# An antibody Fv against a charged surface of acylphosphatase

The binder covers a largely helical surface of acylphosphatase, where lysines and glutamates surround a few aromatic side chains and loops form the rim. All structures and binding effects described here are predicted by computation, and none has been measured.

Target sequence: MGSRQLYNCDFEVFGKVQGVFFRKYTQKKAKELGIHGWIMNTPEGTVKGQMEGTQTELNEMKTWLTHKGSPKSQIDKAFFGDMRPMEMYSHKSFAINK

Starting Fv: VH: QVQLQESGPGLVKPSETLSLTCTVSGFSVSSHNWHWVRQAPGKGLEWLGVIKRRGSTNYNTPFTSRLTISVDTSKNQFSLKLSSVTAADTAVYYCARIDLFTLDHWGQGTLVTVSS VL: EIVLTQSPDFQSVTPKEKVTITCRASQSIDDDLHWYQQKPDQSPKLLIKHADILESGIPSRFSGSGSGTDFTLTINSLEAEDAATYYCQQDHSDLWTFGQGTKLEIK

The predicted pose of the binder on its target:
């Protein structure tokens, strides 16, 4: 059924999360959930990004980013910014940035 | 536990519309992506298409003009309609939740024969 | 369209032997290759996902390998219950495709 309230949320994930396909699997999970946004590696060895979706979709992604990740990753912790309401997607898809 | 069950006519006349319904139990139909896959007798698996949790669809190229996949959230079902069928559409039709992050779930399959 | 070509189409094998099935993609698909098993008169079942990750509940005699265009499913020490048709499948694009299948029979 129709449109739902969209939110924007920043995130950063710590642990063994680079060199383990983390960004690729996050993109695949985002596409499955219908989440827009982006993800990138940081020089500090973390991954960070921004995600756009409904509250339910973003909560499912938060759970995945906290407890699952890519098959060979090891997640120590994940931080999430405020859920900021938005009227429409600002990203066309979920992209992997450098 | 998740169960999927196909239902619909086993015999469809040429030029008519093949219509199947998949009843989902154990999960909300609105919370996952749902696939239709078919297999002609003695042949391999053929992906038909998907309806995504937000209602958008992707169809395999040969079927874009004839195939409609839809969801009825009130009945927790999703459906397939394939118009203008011929004998080439005779197959076992599977509904499936193919979730590459968790376990996959498939219906048992239902044979649809296209014959006059 | 990404075409997946399996080899061989058919193989008759002795129990306890090692079986290798290959899948070649018409373009690079990274690790977006998955393997299914279909026993006679049954629905397909996911065995291997993301090229080399064994699905929960699948015996450890099954393994997968490869990336890019060339992928392999290996059954180490074949059991009688492994007689089935095996399919590779890709989700690299939004247009999913299956390989043509490889049928294994027990000698």
């Amino acid at each position: 059924m129709g449109s739902r309230q969209l939110y924007n949320c920043d995130f950063e994930v710590f642990g063994k999360v680079q060199g383990v396909f983390f960004r690729k699997y996050t993109q695949k999970k985002a596409k499955e959930l219908g989440i827009h946004g982006w993800i990138m590696n940081t020089p500090e060895g973390t991954v960070k990004g921004q995600m756009e979706g409904t509250q339910t979709e973003l909560n499912e992604m938060k759970t995945w980013l906290t407890h699952k990740g890519s098959p060979k990753s090891q997640i120590d912790k994940a931080f999430f910014g405020d859920m900021r309401p938005m009227e429409m997607y600002s990203h066309k898809s979920f992209a992997i940035n450098k | 536990q998740v169960q999927l069950q196909e239902s619909g006519p086993g015999l469809v006349k040429p030029s008519e519309t093949l219509s199947l319904t998949c009843t989902v139990s154990g999960f909300s139909v609105s919370s996952h992506n749902w696939h239709w896959v078919r297999q002609a007798p003695g042949k391999g698996l053929e992906w038909l298409g998907v309806i995504k949790r937000r209602g958008s669809t992707n169809y395999n190229t040969p079927f874009t003009s004839r195939l409609t996949i839809s969801v009825d959230t009130s009945k927790n079902q999703f459906s397939l309609k394939l118009s203008s069928v011929t004998a080439a559409d005779t197959a076992v039709y599977y509904c499936a939740r193919i979730d590459l992050f968790t376990l996959d779930h498939w219906g048992q399959g239902t044979l649809v024969t296209v014959s006059s | 369209e990404i075409v997946l070509t399996q080899s061989p189409d058919f193989q008759s094998v002795t129990p306890k032997e090692k079986v290798t099935i290959t899948c070649r993609a018409s373009q690079s698909i990274d690790d977006d290759l998955h393997w299914y098993q279909q026993k006679p008169d049954q629905s397909p079942k996911l065995l291997i996902k993301h090229a080399d990750i064994l699905e929960s509940g699948i015996p450890s005699r099954f393994s997968g390998s490869g990336s890019g265009t060339d992928f392999t499913l290996t059954i180490n020490s074949l059991e009688a219950e492994d007689a089935a048709t095996y399919y590779c499948q890709q989700d690299h694009s939004d247009l999913w495709t299956f390989g043509q299948g490889t049928k294994l029979e027990i000698k």

Binder residues carry H: for the heavy chain or L: for the light chain, and target residues have no prefix. Numbering is sequential along each chain and follows no antibody scheme. Each design is made from, and compared with, the template: the best binder so far, initially the starting Fv.

## 1. L:D32→Y

As long as L:D32→Y is included, the binder is expected to underperform the template. The CDR-L1 aspartate forms salt bridges with K24 and K28. The mutant has no reliable pose, but a bulky ring plausibly fits poorly where a small polar group meets these lysines.

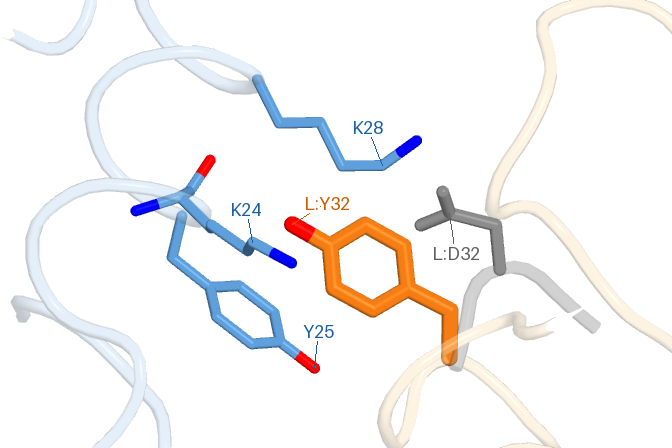
L:D32→Y beside K24, Y25 and K28, with the old side chain gray, the new one orange and target residues blue. The close-ups each come from a single predicted structure, whose polar contacts are dashed; a bond that most other predictions lack is treated as absent in the text.

## 2. H:R53→Y

The predicted effect of H:R53→Y on binding is severely detrimental. This CDR-H2 arginine lies against L33 and pairs with E60. Tyrosine cannot replace that charge, a likely cause of the loss, although its own placement is uncertain.

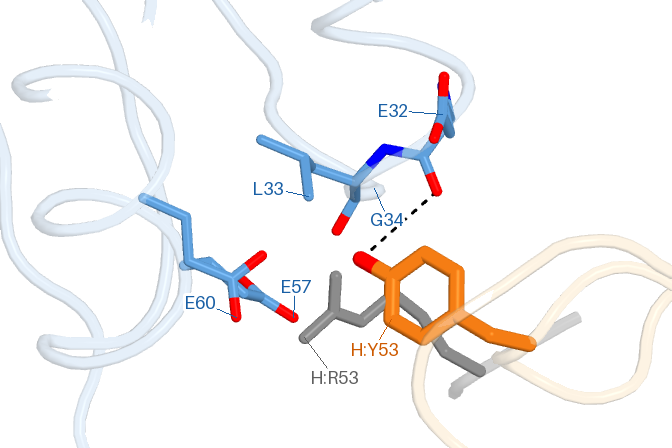
H:R53→Y with E32, L33, G34, E57 and E60.

## 3. H:R54→Y, L:I53→W, L:D91→E

After H:R54→Y, L:I53→W and L:D91→E, modelled binding deteriorates sharply. In the template, H:R54 touches G34 and hydrogen-bonds to Y89, L:I53 rests on P71, and L:D91 pairs with K28. The new rings or the longer acid may crowd these sites, but no dependable structure emerges and no single mutation can be blamed.

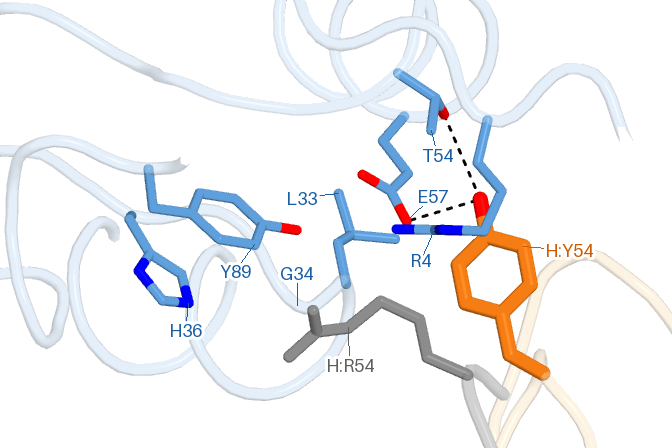
H:R54→Y amid target residues including G34, E57 and Y89.

## 4. L:W96→L

Introduced into the binder, L:W96→L improves computed affinity, and this design becomes the template. Neither side chain at this CDR-L3 position makes a lasting target contact. Elsewhere, H:R53 gains packing against E32 and L:I53 against K72, while H:F101 loses it against K29. The benefit appears indirect: the smaller residue may let neighbouring loops settle differently.

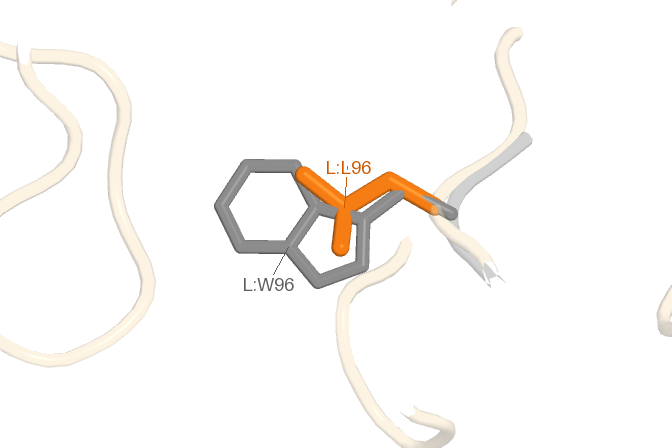
L:W96→L, with the old binder laid onto the new pose and no target residue near enough to draw.

## 5. H:I98→R, H:L100→D, L:D31→Y

With H:I98→R, H:L100→D and L:D31→Y, the binder is predicted to rank above the template, and all three are carried forward. In CDR-H3, H:R98 forms a salt bridge with E32 where isoleucine has no stable contact, and H:D100 pairs with K68 where leucine only grazes W64. L:Y31 gives up the aspartate's bridges to K24 and K72 and its hydrogen bond to Y25, keeping F21 and packing against K72.

Nearby, H:F101 recovers K29 and L:D91 engages K28, while L:H50 loses Y25. Matching the target's charges in CDR-H3 plausibly helps, but the gain belongs to the whole set.

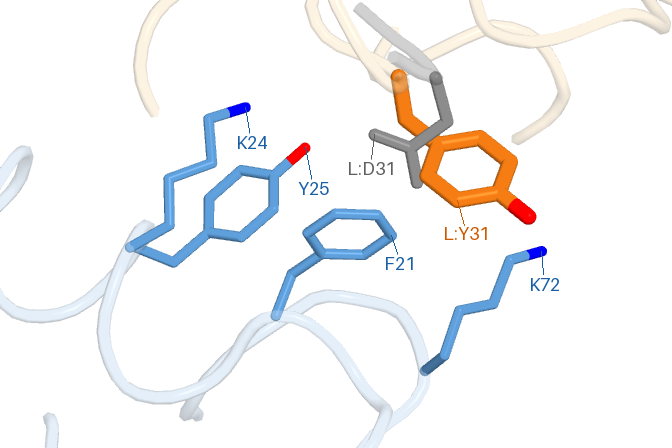
L:D31→Y with F21, K24, Y25 and K72.

## 6. H:R54→N

Once H:R54→N is made, the binder is expected to hold the target about as before, and the template stays. Asparagine merely brushes G34, losing the salt bridge to E57 and the hydrogen bonds to Y89 and the G34 backbone. It also removes a positive charge near R4, which may offset those losses.

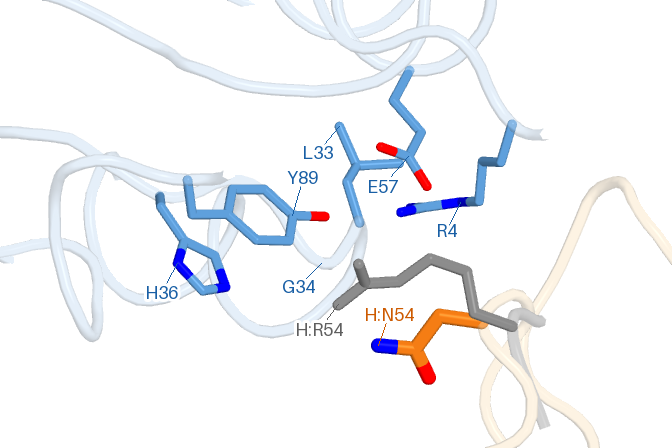
H:R54→N near R4, G34, E57 and Y89.

## 7. H:N33→K, H:R53→E, L:D94→E

As long as it carries H:N33→K, H:R53→E and L:D94→E, the binder is predicted to fall far short of the template. H:N33 and L:D94 only skim E32 and K31, respectively, whereas H:R53 pairs with E60. An acid facing E60 could be repelled, but the mutations are not separated and the new pose is unresolved.

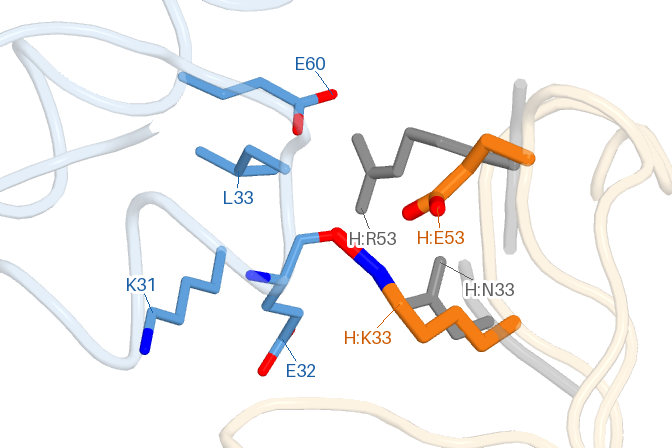
H:R53→E and H:N33→K with K31, E32, L33 and E60.

## 8. L:D94→S

The computed effect of L:D94→S is roughly neutral, and it is not kept. The aspartate hardly reaches K31 and serine has no persistent contact, so there seems little to lose.

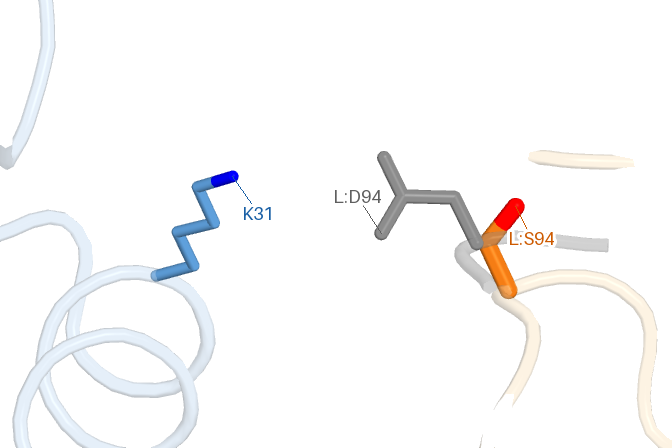
L:D94→S beside K31.

## 9. H:R54→K, H:D100→E, L:I29→Y

After H:R54→K, H:D100→E and L:I29→Y, predicted binding deteriorates greatly. H:K54 retains G34 and Y89 but loses E57. H:E100 trades K68 for a salt bridge to K29 and a hydrogen bond to W64. L:Y29, like isoleucine, scarcely meets K24.

Elsewhere, L:D30 and L:D32 lose their bridges to K24, and H:F101 leaves W64. The tyrosine may distort CDR-L1, though its share of the damage is unknown.

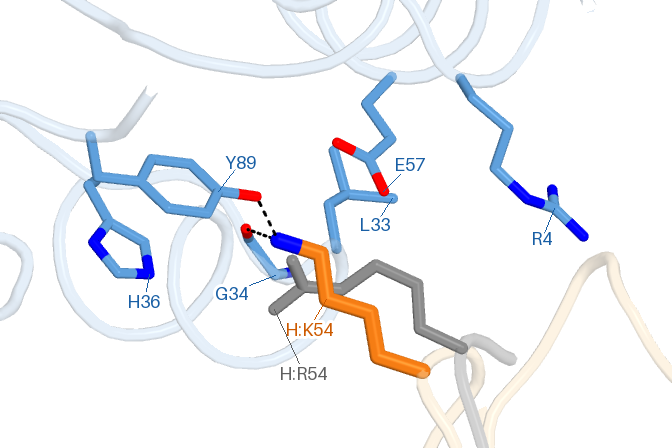
H:R54→K near R4, G34, E57 and Y89.

## 10. H:D100→E, L:D32→N, L:D94→E

Introduced together, H:D100→E, L:D32→N and L:D94→E roughly conserve modelled affinity, leaving the template unchanged. H:E100 again exchanges K68 for K29 and W64, and L:E94 remains at the fringe of K31. L:N32 loses the bridges to K24 and K28 but hydrogen-bonds to Y25 and K28. In this combination, a small neutral polar residue apparently suffices there.

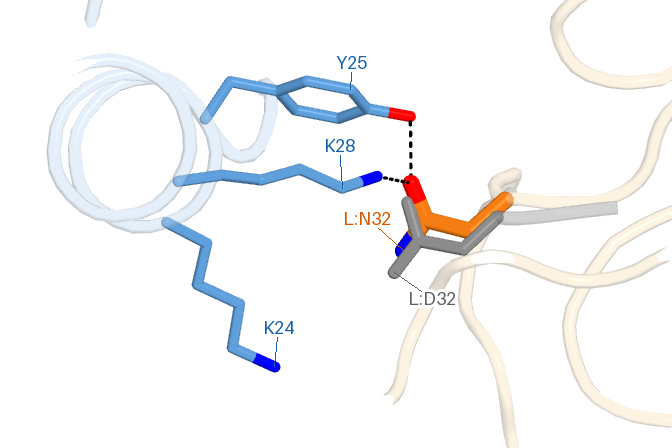
L:D32→N with K24, Y25 and K28.

## 11. H:N33→K, H:R53→N, H:D100→E

With H:N33→K, H:R53→N and H:D100→E, the binder is expected to rank far below the template. The original residues graze E32, pair with E60 and pair with K68, respectively; their replacements cannot be placed reliably. Since design 10 tolerates H:E100, suspicion falls on the lost arginine, the added lysine or both.

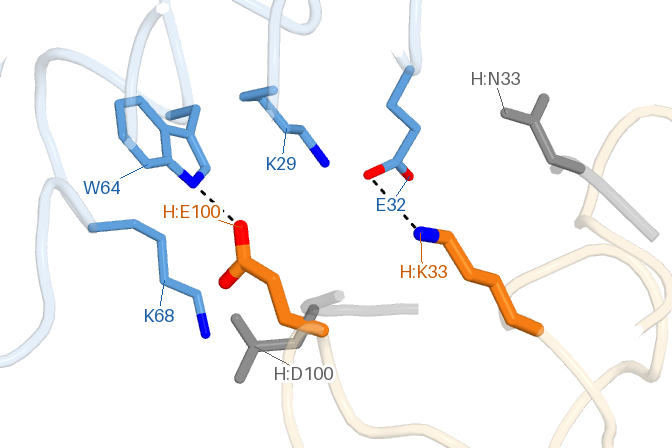
H:D100→E and H:N33→K with K29, E32, W64 and K68.

## 12. L:I29→E

Once L:I29→E is in place, the modelled binder holds the target more loosely. Glutamate turns a marginal contact with K24 into a salt bridge, but L:D32 loses its own bridge to K24 and its hydrogen bond to Y25. The isoleucine may support the loop's shape, which would also fit design 9.

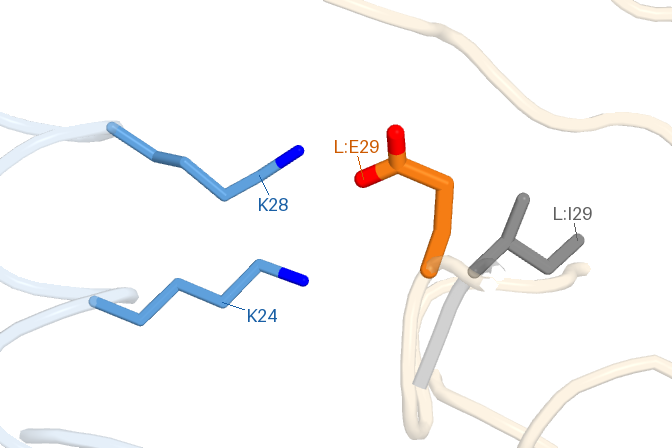
L:I29→E with K24 and K28.

## 13. L:D30→I

As long as L:D30→I is included, the binder is predicted to outbind the template, and the mutation is carried forward. Isoleucine keeps the contact with F21 and replaces a salt bridge to K24 with packing. L:Y31 gains packing and a backbone hydrogen bond with Y25, H:F101 shifts from Y25 to E32, and L:D32 loses its K24 bridge. Lysine has a long hydrocarbon stem, so K24 and F21 may together offer a patch that suits a nonpolar partner.

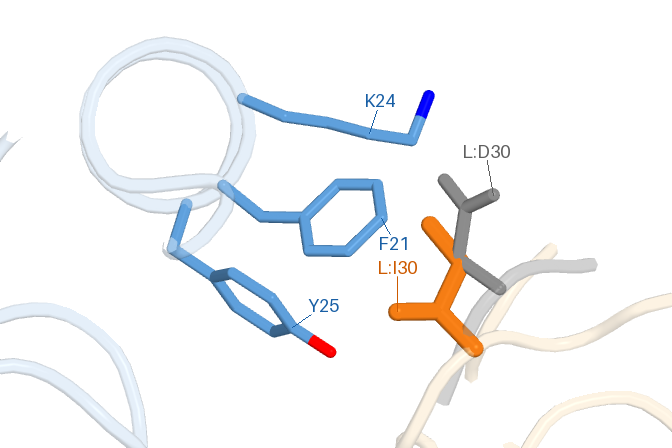
L:D30→I with F21, K24 and Y25.

## 14. L:H50→W

The predicted effect of L:H50→W is detrimental. Tryptophan keeps the histidine's contact with P71 and adds Y25, and H:F101 gains a backbone hydrogen bond to E32. However, H:R98 loses its bridge to E32, H:F101 leaves W64 and L:Y31 leaves P71. The larger ring seems to gain local contact by unsettling its neighbours.

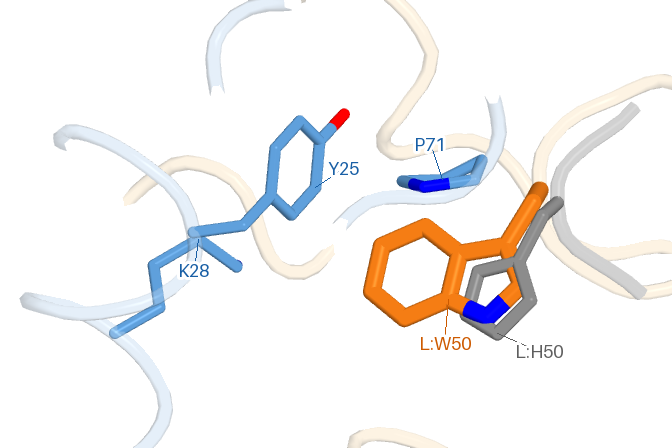
L:H50→W with Y25, K28 and P71.

## 15. L:D32→N, L:D91→G, L:D94→Y

After L:D32→N, L:D91→G and L:D94→Y, computed binding deteriorates steeply, with no trustworthy pose. In the template, L:D32 and L:D91 both pair with K28, and L:D94 now pairs with K31. Design 10 tolerates L:N32 with L:D91 present, so depriving K28 of both acids is a plausible, unproven cause.

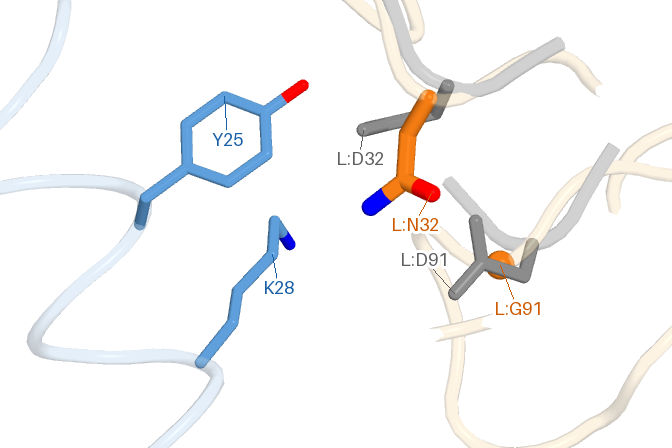
L:D32→N and L:D91→G with Y25 and K28.

## 16. L:D52→Y

Introduced into CDR-L2, L:D52→Y leaves expected affinity about the same and is not retained. A salt bridge with K72 gives way to packing against P71 and K72 and a hydrogen bond to the P71 backbone, apparently an even exchange.

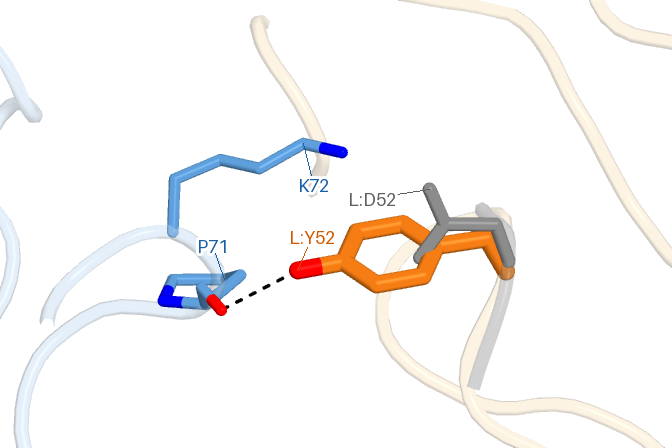
L:D52→Y with P71 and K72.

## 17. L:D94→I

With L:D94→I, the binder is predicted to rank alongside the template, which stands. Isoleucine loses the salt bridge to K31 and finds no steady partner. That bridge seems to contribute little, as is common for ion pairs exposed to water.

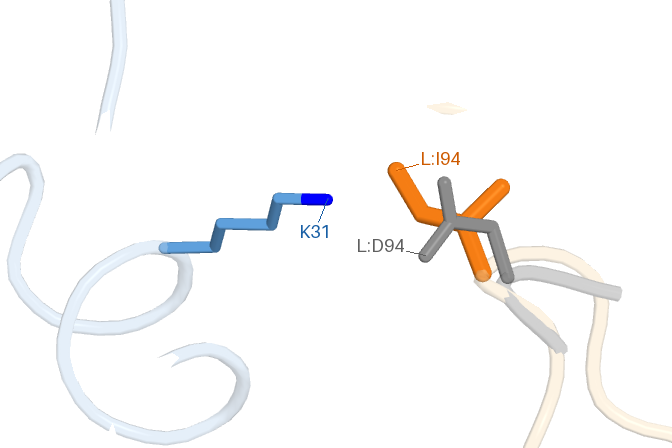
L:D94→I beside K31.

## 18. L:I30→D, L:Y31→D, L:I53→L

Once L:I30→D, L:Y31→D and L:I53→L are made, the binder is expected to bind more loosely than the template. Both restored aspartates bridge to K24, as does L:D32, and L:L53 sits more fully against P71. However, the tyrosine's packing against P71 and K72 disappears, and L:D32 loses Y25. As in design 13, clustering acids around K24 appears less useful than packing, though the leucine's effect is not isolated.

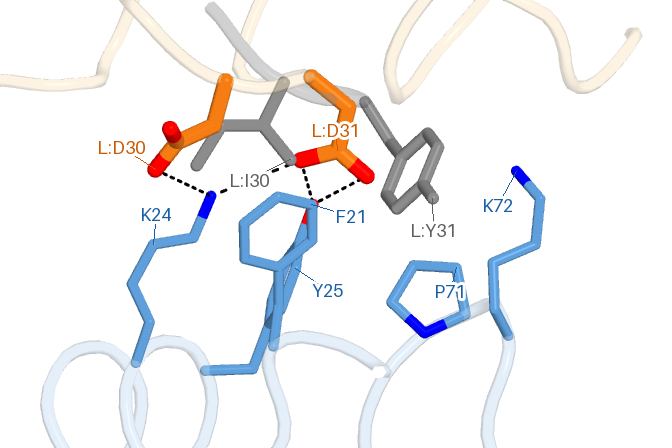
L:Y31→D and L:I30→D with F21, K24, Y25, P71 and K72.

## What the target asks of a binder

The best binder overall is design 13, predicted to bind far better than the starting Fv, with a confidently modelled interface. It carries H:I98→R, H:L100→D, L:D30→I, L:D31→Y and L:W96→L.

Final Fv: VH: QVQLQESGPGLVKPSETLSLTCTVSGFSVSSHNWHWVRQAPGKGLEWLGVIKRRGSTNYNTPFTSRLTISVDTSKNQFSLKLSSVTAADTAVYYCARRDDFTLDHWGQGTLVTVSS VL: EIVLTQSPDFQSVTPKEKVTITCRASQSIIYDLHWYQQKPDQSPKLLIKHADILESGIPSRFSGSGSGTDFTLTINSLEAEDAATYYCQQDHSDLLTFGQGTKLEIK

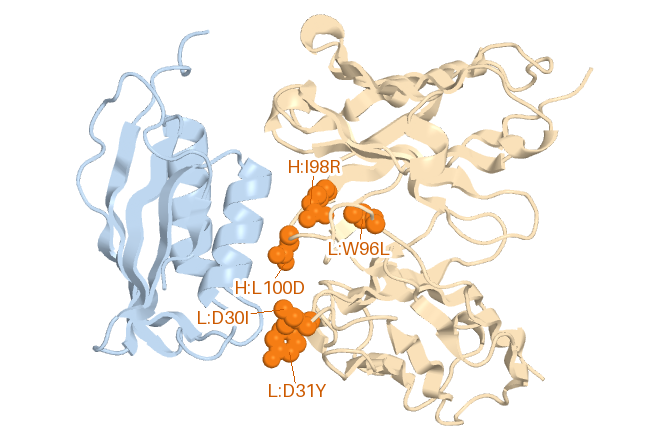
The final complex, with the target pale blue, the binder pale orange and side chains that differ from the start as orange spheres.

The predictions favor complementary charges along the helices: H:R53 against E60, H:R98 against E32, an acid at H:100 near K68, and L:D91 with a small polar residue at L:32 around K28. They favor packing elsewhere, with aromatic H:F101 against W64 and nearby lysines, nonpolar L:I30 against F21 and K24, and L:Y31 spanning F21, Y25, P71 and K72. Behind the interface, leucine is preferred to tryptophan at L:96. Positions L:52 and L:94 tolerate the single mutations tried, and H:54 accepts asparagine.

The predictions disfavor replacing H:R53 or L:I29, placing large rings at L:32 or L:50, and stripping the acids from around K28. On this surface, an added salt bridge or ring is best judged together with the neighbouring contacts it displaces.